Client: How does a binder cover a site where oily side chains lie among lysines, an arginine and a glutamate, beside a glycine-rich loop? The target is bacterial holo-[acyl-carrier-protein] synthase.

Target sequence: MIKGIGTDLVEKRRIKNAISKFGDKFIEKVLTEKEKEEYQSKTSLHKKISFISNNFACKEATSKALGTGFTKGVSLKSIEVLREDNGSPYLNLLGAAKKRADQNGYEFFKLSISDTKEHSLAVVIGEGK

Starting minibinder: MTRVERAVIRAAEDYIANGEDLGDIEDTSIEILELTYGPLGATAEQIRAELERVKREREEARQ

Predicted complex (target, then binder):
Amino acid sequence: MIKGIGTDLVEKRRIKNAISKFGDKFIEKVLTEKEKEEYQSKTSLHKKISFISNNFACKEATSKALGTGFTKGVSLKSIEVLREDNGSPYLNLLGAAKKRADQNGYEFFKLSISDTKEHSLAVVIGEGK
Amino acid sequence: MTRVERAVIRAAEDYIANGEDLGDIEDTSIEILELTYGPLGATAEQIRAELERVKREREEARQ
Repeated sequence: MIKGIGTDLVEKRRIKNAISKFGDKFIEKVLTEKEKEEYQSKTSLHKKISFISNNFACKEATSKALGTGFTKGVSLKSIEVLREDNGSPYLNLLGAAKKRADQNGYEFFKLSISDTKEHSLAVVIGEGK
Repeated sequence: MTRVERAVIRAAEDYIANGEDLGDIEDTSIEILELTYGPLGATAEQIRAELERVKREREEARQ
């Protein structure tokens, strides 16, 4: 049973501008430690911008799929976006995001990320009984 | 209320709901909120103004 759907479209230029303006302070507010490891492994600024933009879009889409947005303690860091070996994204919900999902019967999340030079698009579907 | 007004209020609610400090409103926090709510028309200036308004309301309520 689909319990929630979230989508989000992010302009990469806004991410680039935020990195340029705030540097590591911006990164620290958006990414978990695990996500920062992958971010730092990217070999170019362009790839770093795309990584953060894609993860940010996914975090926003997930907050919508949970039905909360970034309220009730659901934060950017409570929604961790990781990659399998084949590059496929998956979620690790932490803290309030996990608590919200568990309390409302969310069992699975399916997600897809697509991007261009200019935009990131994320779609997240939360499923459960 | 307008779409922009709702977005500004929601941005301030997100800030507060995630335990951010109203006594020290960081520009990076405002920038992140603008990333989320900017497409709906909420600007960093409007979001900061709303947070300052809520701060004043809470201070007045304590008197």

Consultant: It has to balance burying nonpolar surface against stripping water from polar groups. All structures and outcomes here are computed, with no experimental test. We compare each variant with the reference, the best design so far; mutated positions are always the binder's.

Client: Take E to Q at position 20 and E to L at position 26. Both are loop residues: the first grazes target K29, the second salt-bridges it. Does binding improve?

Consultant: No, predicted binding declines sharply. No reliable pose emerges, so blaming the lost negative charges is only an inference.

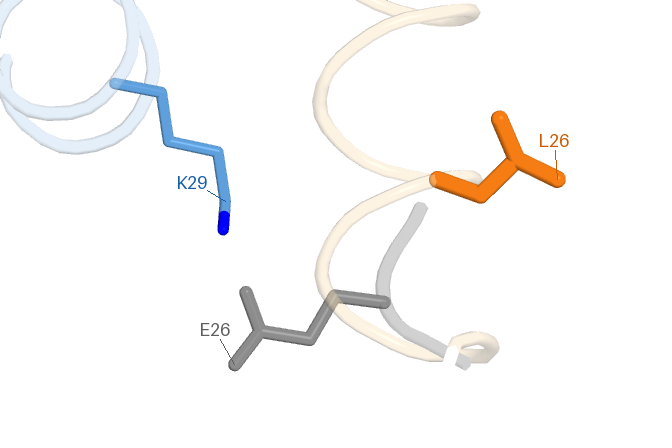
E to L at position 26, overlaid on the reference pose near target K29, with the old side chain gray, the new orange and target residues blue. These views use one predicted model apiece and draw its polar contacts as dashes; the text counts only contacts that most of the models share.

Client: Suppose the reference acquires D to F at position 14 and T to V at position 36. Binder D14, in helix 1, brushes target F70 and T71; binder T36, in helix 2, hydrogen-bonds to target E60. Which way does binding move?

Consultant: Probably nowhere; the prediction stays flat, and the reference stands. Phenylalanine meets target F70 and L76, and valine meets target F56, E60 and F70. Added packing may offset the lost hydrogen bond.

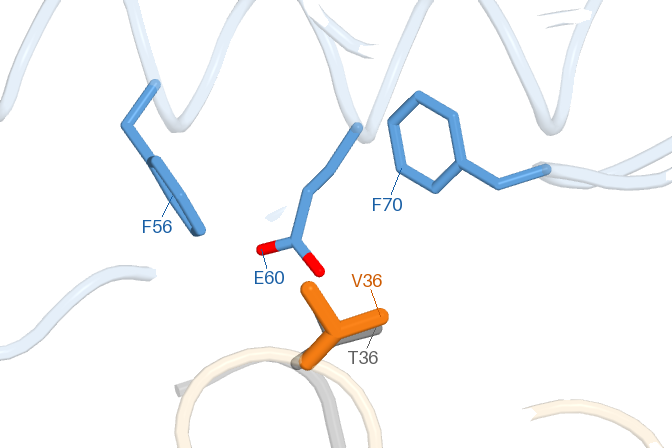
T to V at position 36, with target F56, E60 and F70.

Client: In helix 2, binder E31 rests on target A18 and F22, while binder P39 skims target R14. Is E to T at position 31 with P to E at position 39 stronger or weaker?

Consultant: Weaker, as modelled. Without a dependable pose, contacts cannot explain why.

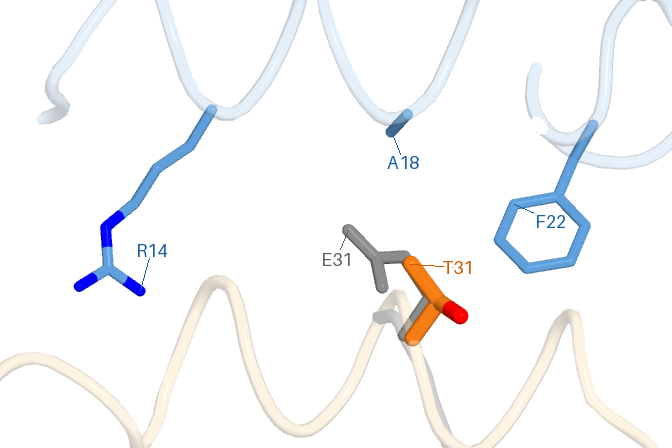
E to T at position 31, overlaid on the reference pose near target R14, A18 and F22.

Client: Pair E to T at position 31 with L to E at position 35, where leucine nestles among target R14, I15, F26 and F56. Is binding tightened or loosened?

Consultant: Greatly loosened, the prediction says, with no clear pose. Putting a charge among mostly oily neighbours is probably costly.

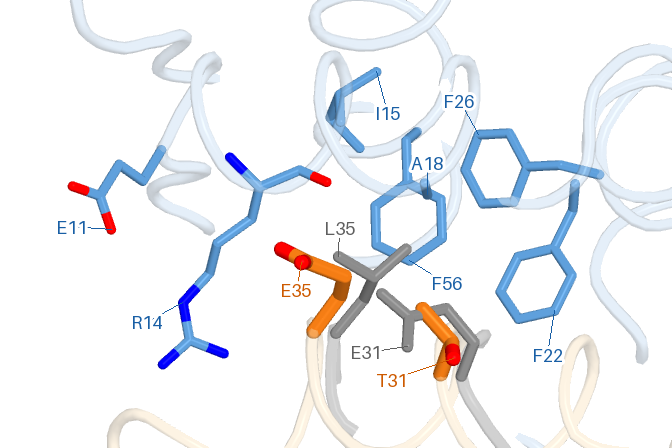
L to E at position 35 and E to T at position 31, with target R14, I15, F22, F26 and F56.

Client: Does binding improve with S to D at position 29 and E to Y at position 31? The serine hardly reaches target K29; the glutamate lies against target A18 and F22.

Consultant: Yes, predicted binding improves, and this becomes the reference. Aspartate salt-bridges target K29, while tyrosine covers target A18 and F22. Charge pairing and a ring suited to nonpolar surface may both contribute.

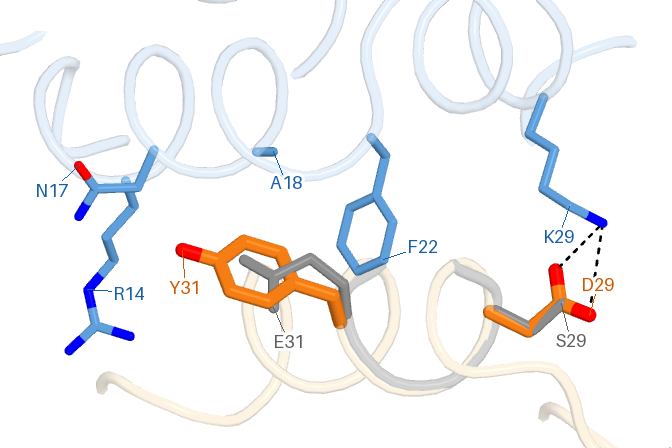
E to Y at position 31 and S to D at position 29, with target A18, F22 and K29.

Client: Binder A17 touches target T71, and binder E26 now pairs with target K25 and K29. Where would A to Y at position 17 and E to D at position 26 move binding?

Consultant: Downward, by prediction. Tyrosine reaches target T71 and K72, and aspartate keeps both salt bridges, though binder L35 loses target I15. These contacts offer no clear cause.

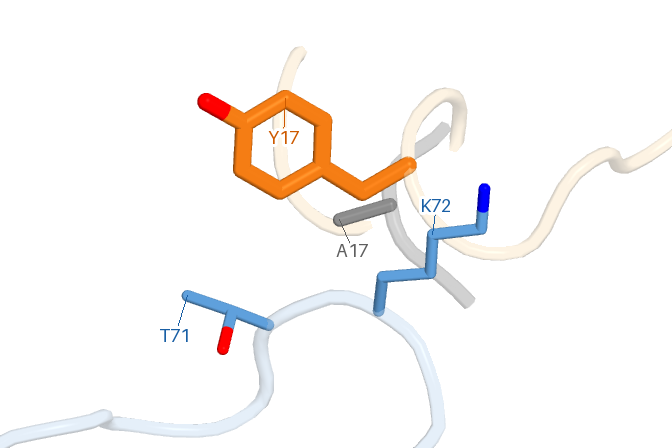
A to Y at position 17, with target T71 and K72.

Client: Consider L to F at position 35, in that mostly oily pocket, and G to A at position 38, which grazes target R14. Stronger or weaker?

Consultant: Much weaker, as computed. Phenylalanine keeps target R14, I15 and F56 but misses F26, alanine adds nothing, and binder T36 stops packing against target E60. The ring may fit poorly and displace the helix.

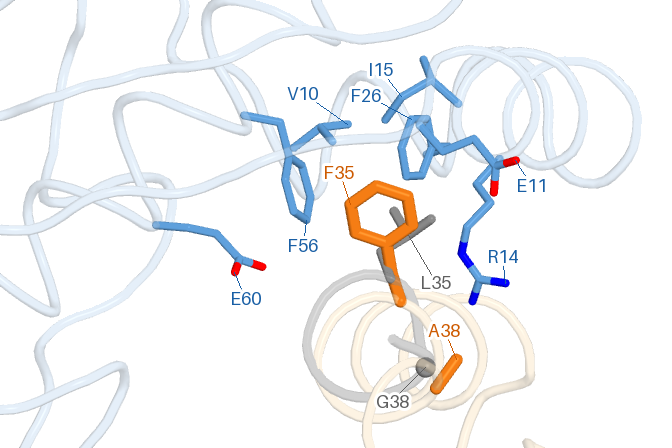
L to F at position 35 and G to A at position 38, with target R14, I15, F26 and F56.

Client: Binder D29 pairs with target K29. Do D to W at position 29 and L to Y at position 35, the pocket leucine, tighten or loosen binding?

Consultant: They are expected to loosen it severely. The pose is uncertain, but losing a salt bridge and adding bulk could both hurt.

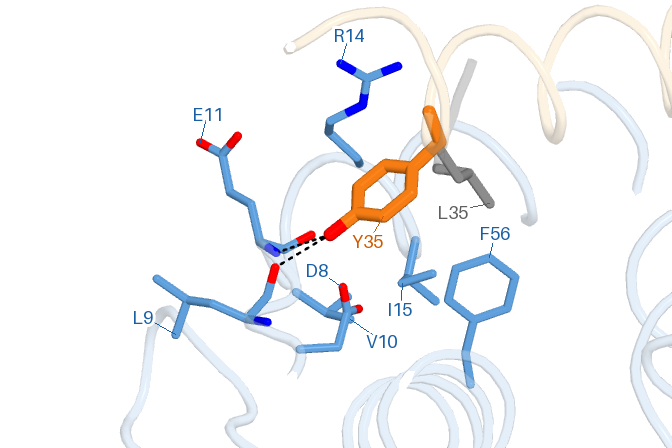
L to Y at position 35, with target R14, I15 and F56.

Client: Binder Y31 covers target A18 and F22, and binder T36 bonds to target E60. Do Y to H at position 31 and T to I at position 36 improve binding?

Consultant: No, modelled binding falls steeply, leaving no trustworthy pose. Histidine may cover that nonpolar patch less well, but this variant cannot separate the mutations.

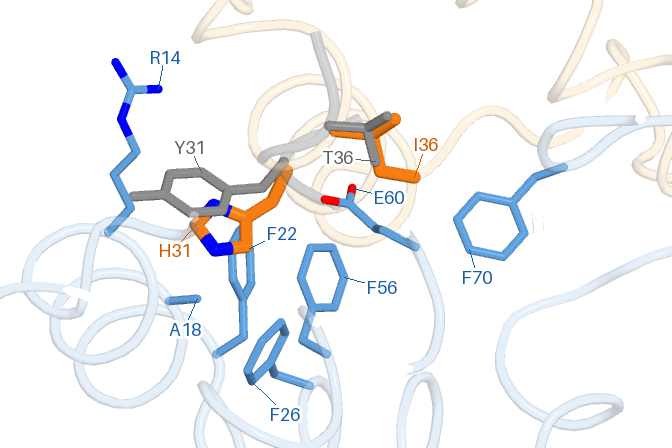
T to I at position 36 and Y to H at position 31, overlaid on the reference pose near target A18, F22, F56 and E60.

Client: Imagine L to Y at position 35, in the pocket, with G to R at position 38, beside target R14. Which way does binding go?

Consultant: Far downward, in the prediction. Tyrosine hydrogen-bonds to the target L9 backbone and touches target V10, R14 and F56, leaving I15 and F26. The new arginine sits near target R14, so repulsion may compound a poor fit.

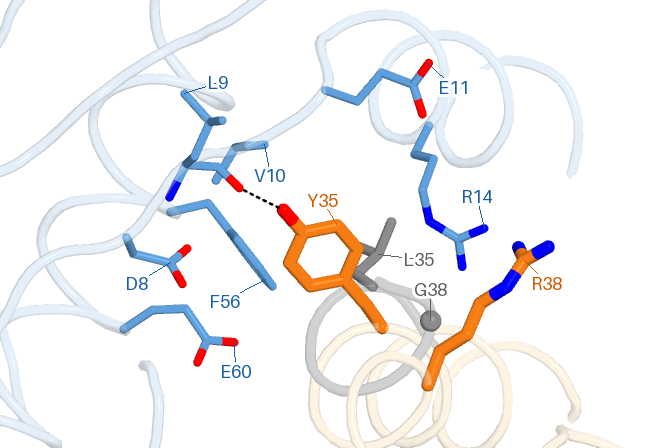
L to Y at position 35 and G to R at position 38, with target L9, V10, R14 and F56.

Client: Binder T28, in helix 2, contacts target F22, K25 and K29. Is T to Y at position 28, with L to R at position 35 in the pocket, stronger or weaker?

Consultant: Far weaker, by prediction, with no settled pose. Crowding at 28 and buried charge at 35 are plausible causes.

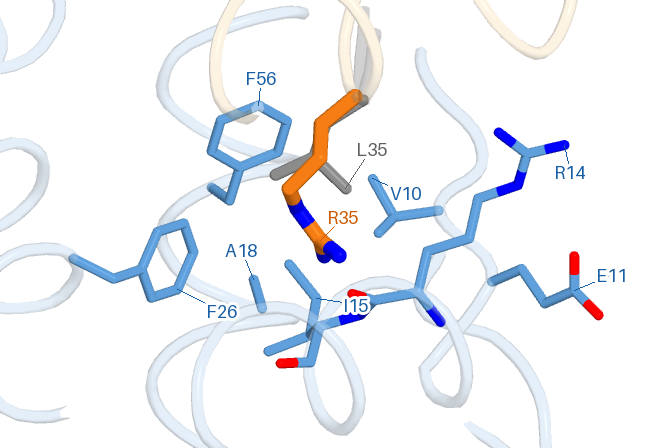
L to R at position 35, overlaid on the reference pose near target R14, I15, F26 and F56.

Client: What about E to M at position 26 and Y to R at position 31, replacing the partners of target K25 and K29, and of A18 and F22? Tighter or looser?

Consultant: Much looser, as modelled. No convincing pose appears, though removing an acid and adding a base probably suits this positive surface poorly.

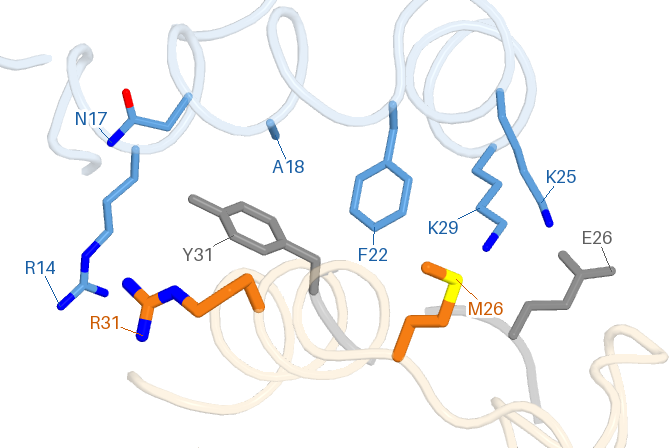
Y to R at position 31 and E to M at position 26, with target A18, F22, K25 and K29.

Client: Does T to E at position 28, against target F22 and those lysines, improve binding alongside L to Y at position 35 in the pocket?

Consultant: No, computed binding drops heavily, and the pose is unresolved. Tyrosine at 35 fares badly with three different partners, making it the likelier culprit.

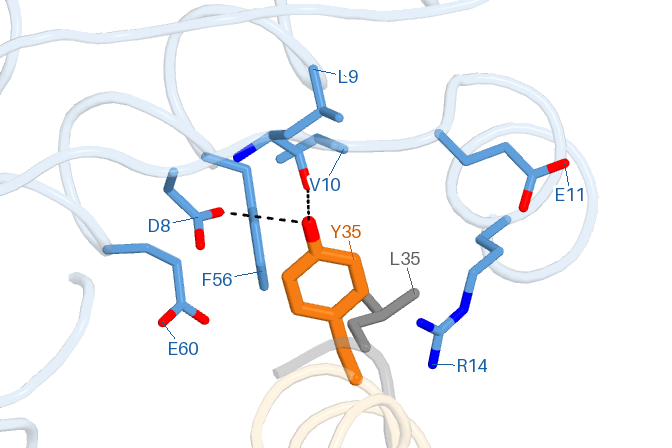
L to Y at position 35, with target L9, V10, R14 and F56.

Client: Both binder T28 and D29 touch target K29. Where would T to W at position 28 and D to Q at position 29 take binding?

Consultant: Sharply downward, the model suggests. Tryptophan retains target F22, K25 and K29, but glutamine makes no lasting contact. Target K29 loses its bridges to binder positions 26 and 29, and new ones, from binder E20 to target K29 and binder E34 to target R14, apparently cannot compensate.

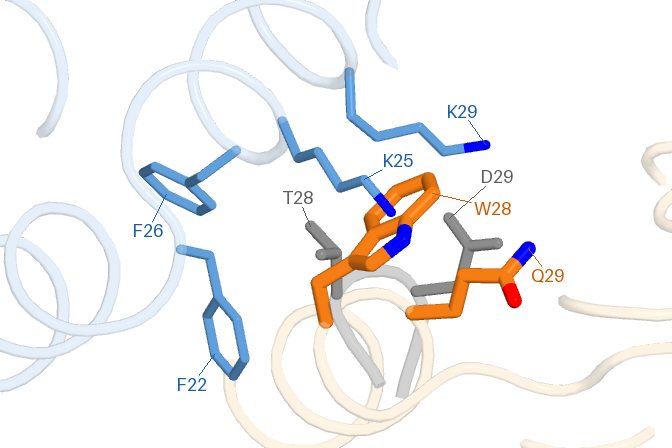
T to W at position 28 and D to Q at position 29, with target F22, K25, F26 and K29.

Client: Binder I32 leans on target F26 and K29, the lysine that binder D29 bridges. Is D to H at position 29 with I to T at position 32 stronger or weaker?

Consultant: Much weaker, in the prediction. Histidine touches target K29 without a salt bridge, and threonine only skims its neighbours. Lost charge pairing and lost nonpolar packing probably both matter.

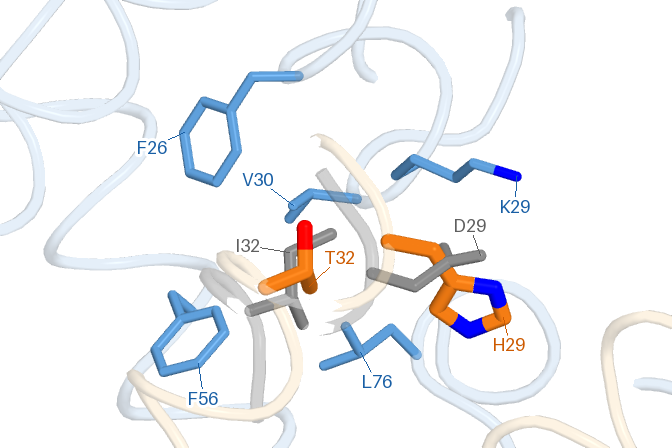
I to T at position 32 and D to H at position 29, with target F26, K29 and V30.

Client: Take T to V at position 28 and T to I at position 36. The first threonine contacts target F22, K25 and K29; the second hydrogen-bonds to target E60. Tightened or loosened?

Consultant: Tightened, by prediction, and both mutations join the reference. Valine adds target F26, while isoleucine gives up the hydrogen bond and lies against target F56, E60 and F70. Nonpolar branches likely suit these aromatic neighbours, which points suspicion at histidine in the earlier isoleucine variant.

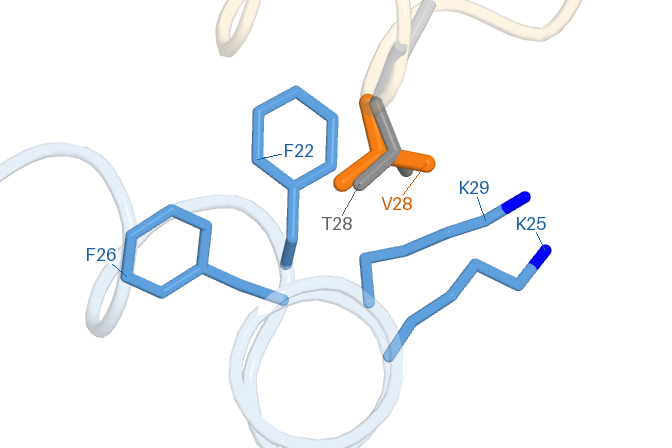
T to V at position 28, with target F22, K25, F26 and K29.

Client: Binder N18, in helix 1, now touches target S75, and binder E26 bridges target K25 and K29. Do N to R at position 18 and E to R at position 26 improve binding?

Consultant: No, predicted binding is on a par, so the reference stays. Binder R18 brushes target L76, and binder R26 finds no steady partner. The bridges from position 26 seem dispensable here.

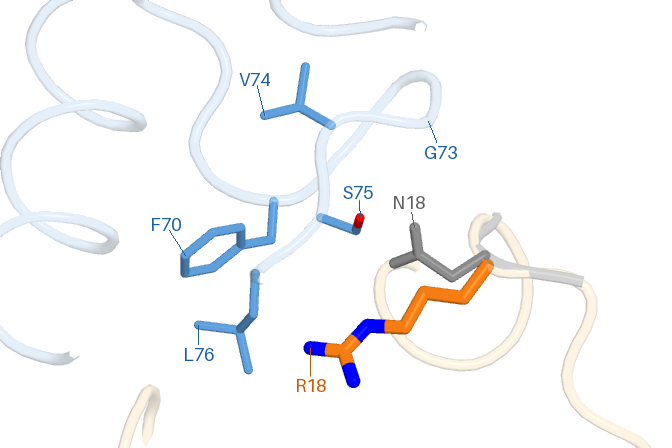
N to R at position 18, with target S75 and L76.

Client: Binder R10, in helix 1, hydrogen-bonds to the target T68 backbone and touches T71. Where would binding move with R to E at position 10, plus N to Q at position 18 beside target S75?

Consultant: Downward, as computed. Glutamine hydrogen-bonds to target S75, but glutamate scarcely reaches target T71. Losing arginine's backbone bond may outweigh the gain.

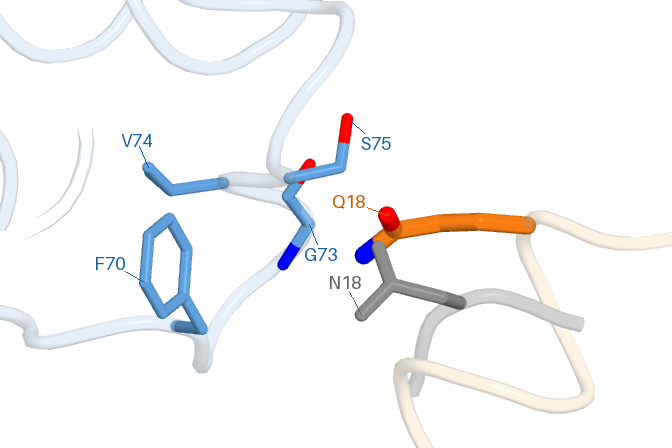
N to Q at position 18, with target G73, V74 and S75.

Client: Binder D14 rests on target F70, and binder A17 now grazes target K72 and G73. Is D to S at position 14 with A to S at position 17 stronger or weaker?

Consultant: Stronger, by prediction, and both are kept. Binder S14 hydrogen-bonds to the target F70 backbone; binder S17 does likewise with target K72 and touches T71. Small hydroxyl side chains seem to fit close against this loop.

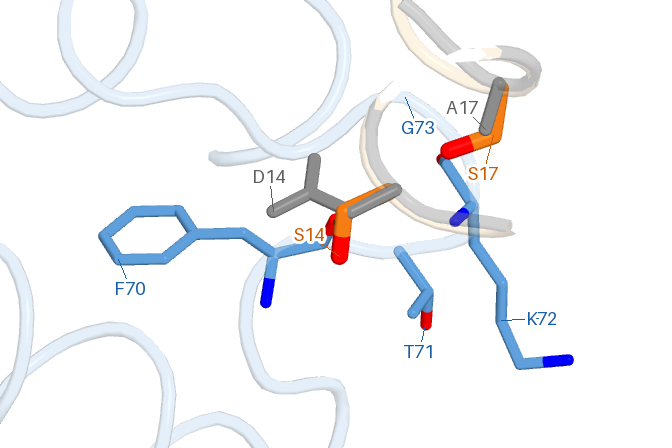
A to S at position 17 and D to S at position 14, with target F70, T71, K72 and G73.

Client: Which design is best overall?

Consultant: That variant, which is predicted to bind far better than the start, with a confidently modelled interface. It carries the new binder residues S14, S17, V28, D29, Y31 and I36.

Final sequence: MTRVERAVIRAAESYISNGEDLGDIEDVDIYILELIYGPLGATAEQIRAELERVKREREEARQ

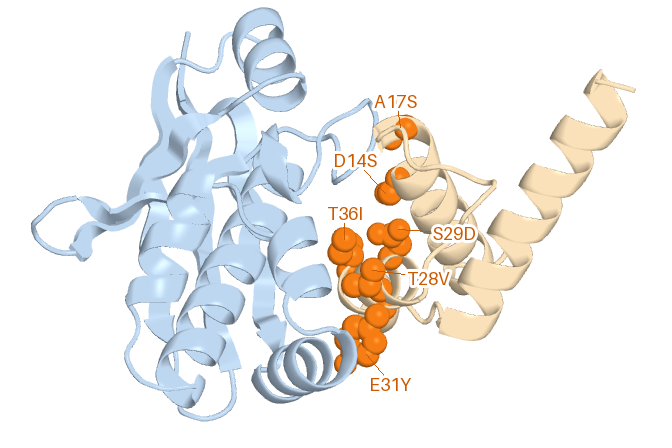
The final complex, with the target pale blue, the binder pale orange and side chains that differ from the start as orange spheres.

Client: So what does this target want?

Consultant: The predictions favor aliphatic side chains on helix 2, with binder V28, I32, L35 and I36 against target F22, F26, F56 and F70. Alongside them, they favor tyrosine at 31 over target A18 and F22, and aspartate at 29 facing target K29. On helix 1, they favor hydrogen bonds to the target loop's backbone from binder R10, S14, S17 and N18.

They disfavor aromatic or charged replacements at 35, large rings at 28, threonine at 32, and giving up binder D29 or Y31. Since every variant carries two mutations, each single-position preference remains an inference.